Biochemist: The target is Crammer, from flies (Brachycera): MSLVSDEEWVEYKSKFDKNYEAEEDLMRRRIYAESKARIEEHNRKFEKGEVTWKMGINHLADLTPEEFAQRCGKKVPPN
The starting antibody Fv is: VH: QVQLVQSGPEVKKPGTSMKISCKASGFSDDLYFIQWVRQARGQRLEWIGWIFMENGDTNYAQKFQERVTITRDMSTSTAYMELSSLRSEDTAVYYCAALFYGYLSFQYWGQGTLVTVSS VL: DIQMTQSPSSLSASVGDRVTITCRASQSIGNELNWYQQKPGRAPKLLIYAGGKKASGVPSRFSGSGSGTDFTLTISSLQPEDFATYYCQQFSDSSLTFGQGTKLEIK
Where do they meet?

Structural biologist: The heavy chain's CDR-H3 lies across a largely hydrophobic surface that includes Crammer's W53, M55, L60, P65 and F68. Antibody residues carry HC or LC, for heavy or light chain, and are numbered sequentially along each; unprefixed residues are Crammer's. All structures and binding effects here are computed, not measured, and may be mistaken.

Biochemist: The first round is LC S94Q. What does the serine do?

Structural biologist: From CDR-L3, it rests against G73 and K74, with a backbone-to-backbone hydrogen bond to G73. The mutation is expected to hurt. Glutamine still touches both and adds Q70, but hydrogen-bonds to the Q70 backbone instead. A small residue may better let the two backbones pair, so serine stays.

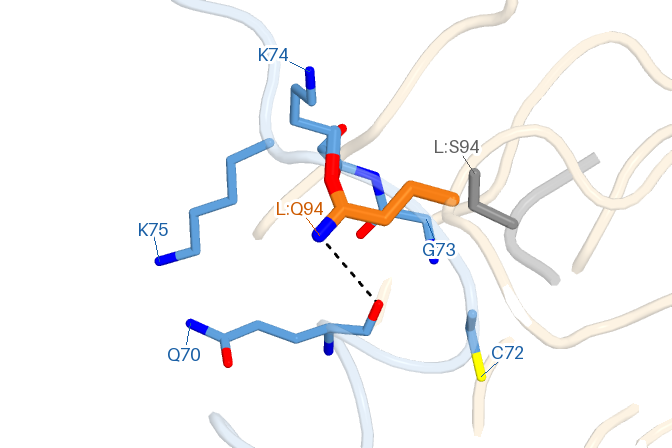
LC S94Q near target Q70, G73 and K74, with the old side chain gray, the new one orange and target residues blue. Only one of the repeated predictions is pictured each time, with dashes for its possible hydrogen bonds; a bond that most other predictions lack is treated as absent in the text.

Biochemist: What about HC L104V?

Structural biologist: This CDR-H3 leucine sits against L60 and F68. Valine is expected to hurt. It loses L60 and only grazes F68, probably because it is too short to fill that hydrophobic space.

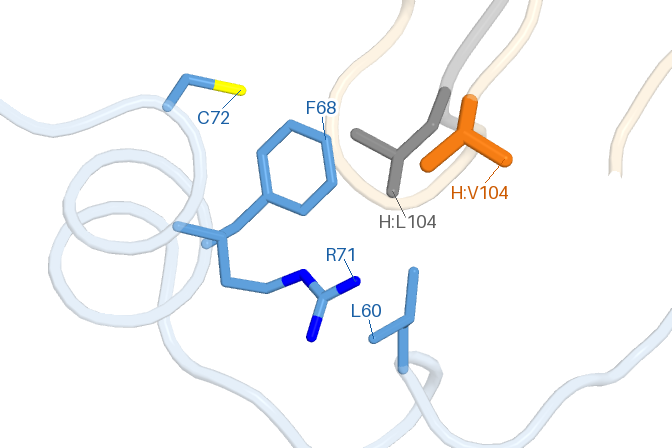
HC L104V with target L60 and F68.

Biochemist: And HC L104I?

Structural biologist: It replaces the same leucine on L60 and F68, and is expected to hurt badly. No reliable binding pose emerges. Isoleucine matches leucine in size but, like valine, branches next to the backbone, so shape seems to matter as well as reach. Leucine stays.

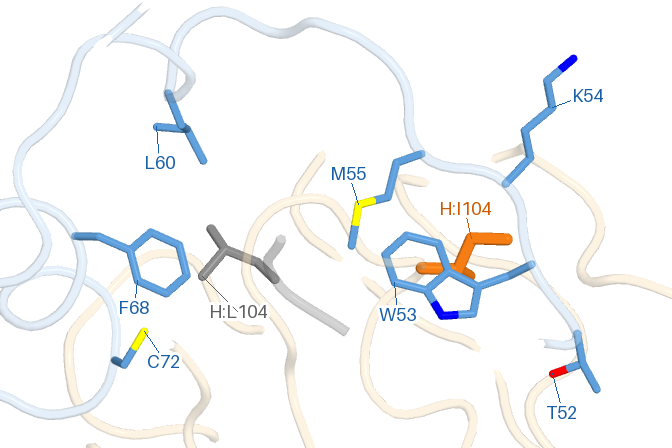
HC L104I laid onto the earlier design's pose, with target W53, M55, L60 and F68.

Biochemist: What does HC E54Y do?

Structural biologist: The glutamate, in CDR-H2, has no consistent partner on Crammer. Tyrosine is expected to help, and this becomes the running best. It settles against P65, which HC L31 now touches too. Aromatic rings pack well on proline, a plausible source of the gain.

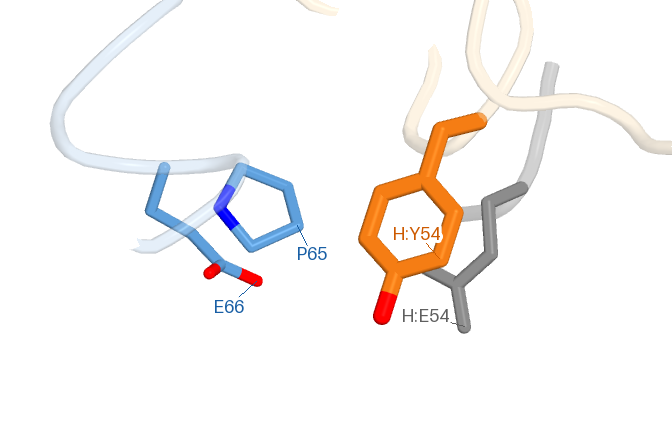
HC E54Y with target P65 and E66.

Biochemist: How does HC Y101F fare?

Structural biologist: This CDR-H3 tyrosine contacts R38, T64, P65 and F68, and hydrogen-bonds to the L63 backbone. Removing its hydroxyl is expected to hurt severely. The antibody can no longer be placed with confidence. A wholly nonpolar ring may be a poor match for this partly polar spot.

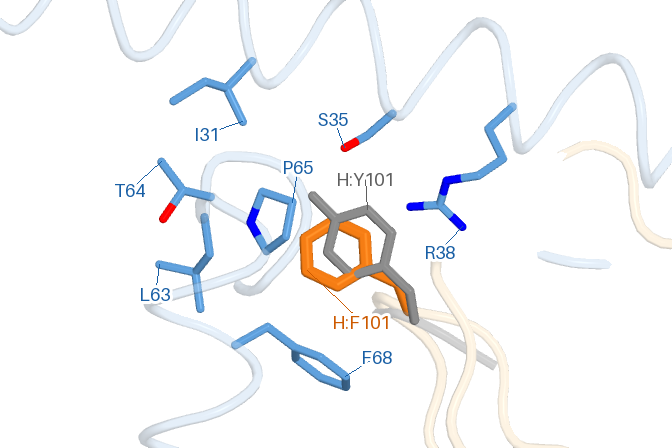
HC Y101F with target R38, L63, T64, P65 and F68.

Biochemist: And next door, HC G102F?

Structural biologist: The glycine's backbone hydrogen-bonds to N58. Phenylalanine is expected to hurt greatly. There is no dependable pose to inspect, but a bulky ring could crowd the target or disfavor a backbone turn that glycine allows.

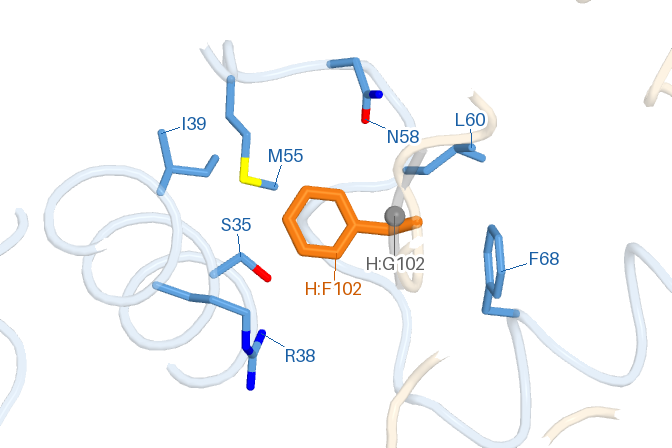
HC G102F with target I39, M55, N58 and L60.

Biochemist: What happens with HC Q107H?

Structural biologist: The glutamine, late in CDR-H3, leans on W53. This mutation is expected to help a great deal, and it joins HC E54Y in the running best. Histidine touches the same tryptophan, so the contacts alone don't explain the gain. Its flat ring may fit the indole better than a flexible amide does.

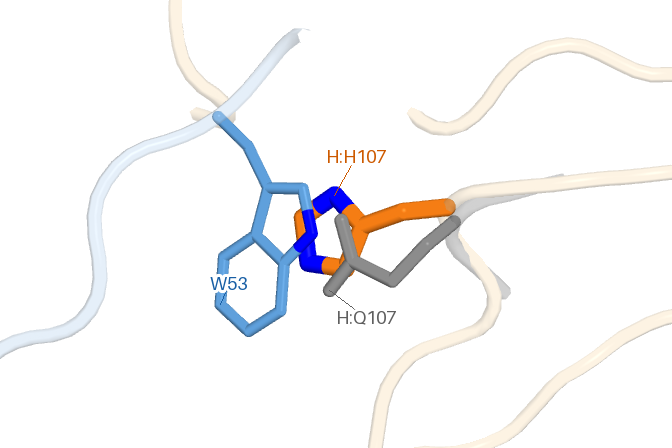
HC Q107H with target W53.

Biochemist: How about HC F100Y?

Structural biologist: That CDR-H3 phenylalanine covers W53 and M55. Little change is expected, so it stays. Tyrosine keeps both partners and reaches H42, while HC L31 loses touch with P65. The shared ring probably does the useful work.

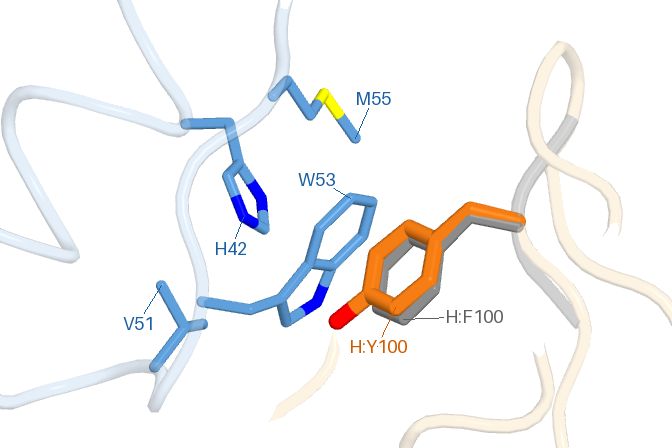
HC F100Y with target H42, W53 and M55.

Biochemist: The next round is HC Y103K.

Structural biologist: This CDR-H3 tyrosine also lies on W53 and M55, and hydrogen-bonds to the G56 backbone. Lysine is expected to hurt sharply, and yields no trustworthy pose. It likely sacrifices broad ring packing while bringing a charge onto a hydrophobic patch.

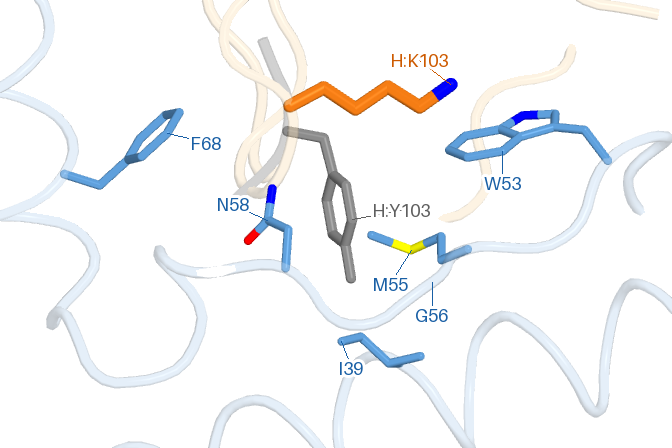
HC Y103K with target W53, M55 and G56.

Biochemist: What of HC N59Y?

Structural biologist: In the running best, this CDR-H2 asparagine hydrogen-bonds to the G73 backbone. The swap is expected to hurt. Tyrosine finds no lasting contact, which suggests that the short amide suits this stretch of backbone better than a large ring.

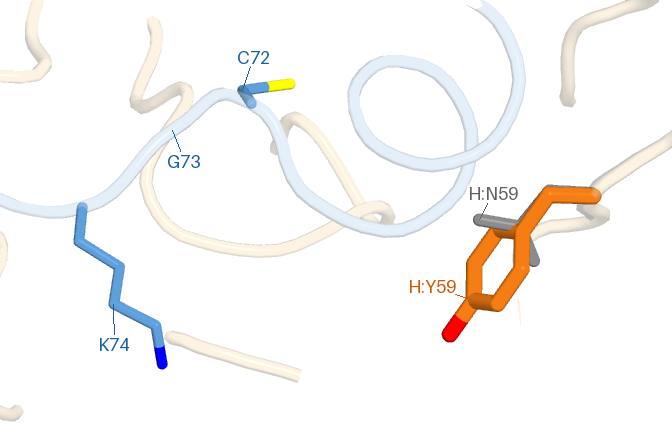
HC N59Y with target C72, G73 and K74.

Biochemist: And HC L99M?

Structural biologist: The leucine, early in CDR-H3, touches F68. Methionine is expected to help and is carried into the running best. It still meets F68, but contacts shift elsewhere. HC N59 bonds to the C72 backbone, LC F91 packs against C72, and HC Y54 regains a P65 contact that had lapsed, while HC S28 loses its hydrogen bond to K45. The flexible, unbranched side chain may let the interface settle differently.

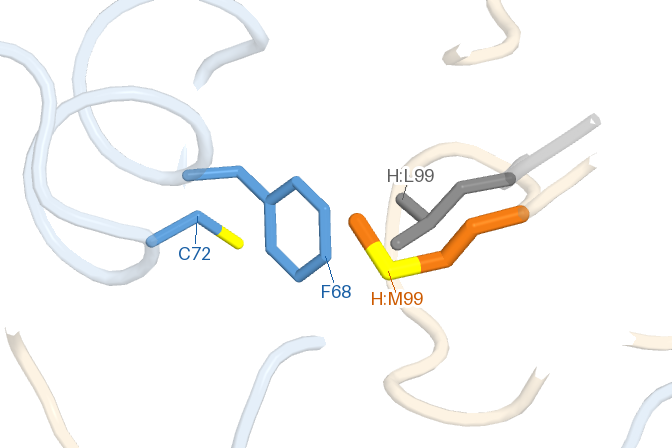
HC L99M with target F68 and C72.

Biochemist: On the light chain, what does LC D93N do?

Structural biologist: This CDR-L3 aspartate only brushes R71. The mutation is expected neither to help nor to hurt, and isn't kept. Asparagine's contact is just as faint, so the negative charge apparently contributes little.

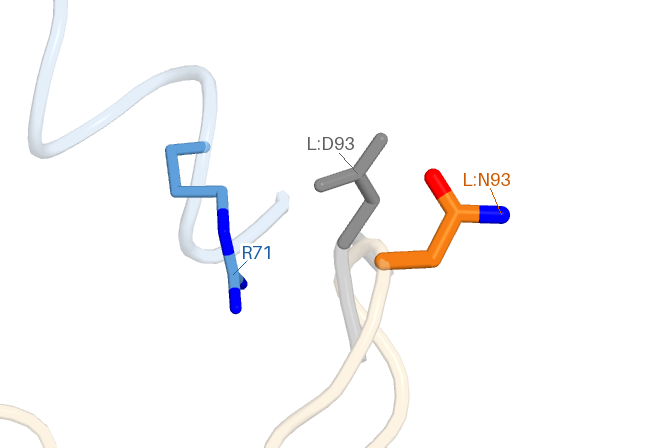
LC D93N with target R71.

Biochemist: What about HC Y54F?

Structural biologist: The tyrosine introduced in CDR-H2 rests on P65. No real difference is expected, and tyrosine remains. Phenylalanine meets the same proline, implying that the ring matters here and the hydroxyl is dispensable.

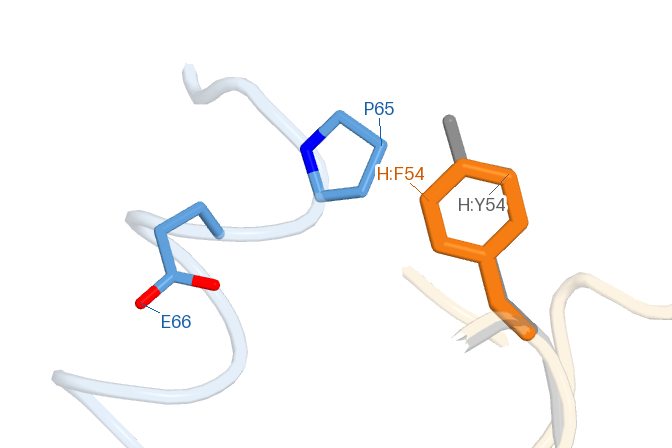
HC Y54F with target P65 and E66.

Biochemist: And HC Y101H?

Structural biologist: That tyrosine still contacts R38, T64, P65 and F68 and bonds to the L63 backbone. Histidine is expected to be about neutral, so the running best stands. It keeps P65 and F68, loses T64 and L63, and hydrogen-bonds to R38 through its own backbone, while LC Y49 picks up W53. The L63 bond therefore looks replaceable. A ring with a polar group may be what counts, though phenylalanine's result comes from an earlier running best.

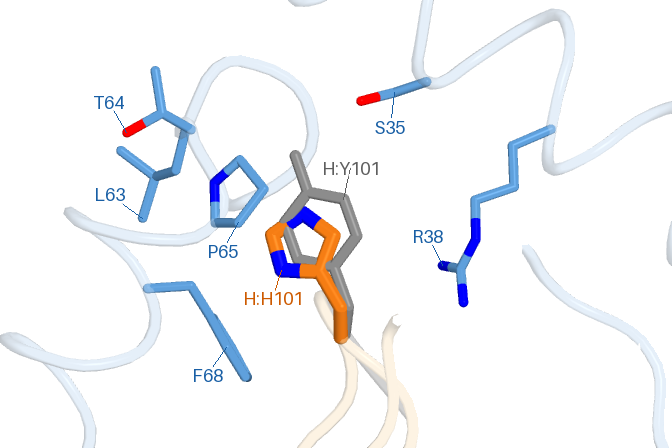
HC Y101H with target R38, L63, P65 and F68.

Biochemist: How does LC S92T fare?

Structural biologist: This CDR-L3 serine makes only glancing contact with R71. Binding is expected to stay much the same, and serine is retained. Threonine also just skims R71, so its extra methyl seems to find little to do.

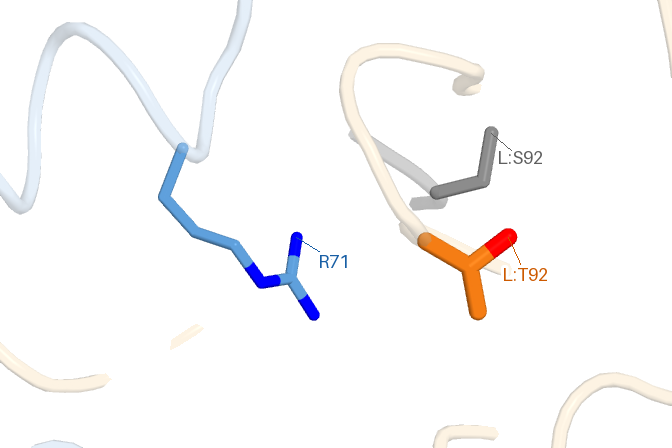
LC S92T with target R71.

Biochemist: Which design comes out best overall?

Structural biologist: The one with HC E54Y + HC L99M + HC Q107H, which together are expected to help greatly over the start and give a confidently predicted interface. Its sequence is: VH: QVQLVQSGPEVKKPGTSMKISCKASGFSDDLYFIQWVRQARGQRLEWIGWIFMYNGDTNYAQKFQERVTITRDMSTSTAYMELSSLRSEDTAVYYCAAMFYGYLSFHYWGQGTLVTVSS VL: DIQMTQSPSSLSASVGDRVTITCRASQSIGNELNWYQQKPGRAPKLLIYAGGKKASGVPSRFSGSGSGTDFTLTISSLQPEDFATYYCQQFSDSSLTFGQGTKLEIK

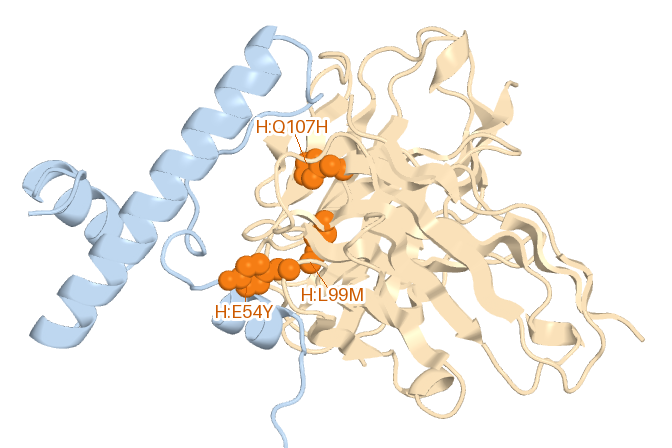
The whole final complex, with Crammer pale blue, the antibody pale orange and HC E54Y + HC L99M + HC Q107H as orange spheres.

Biochemist: So what does Crammer want from a binder?

Structural biologist: The predictions favor a CDR-H3 that covers two hydrophobic patches. Around W53 and M55, that means rings: HC F100, HC Y103 and HC H107, alongside the unvaried HC Y108. Around F68, they favor flexible HC M99, leucine's shape at HC L104, and a polar ring, tyrosine or histidine, at HC position 101. CDR-H2 adds an aromatic at HC position 54 against P65. Compact residues suit the hydrogen bonds made by HC G102, HC N59 and LC S94.

The same predictions argue against bulk at those three positions, beta-branching at HC L104, lysine at HC Y103 and phenylalanine at HC Y101. Conservative light-chain mutations beside R71 are expected to make little difference.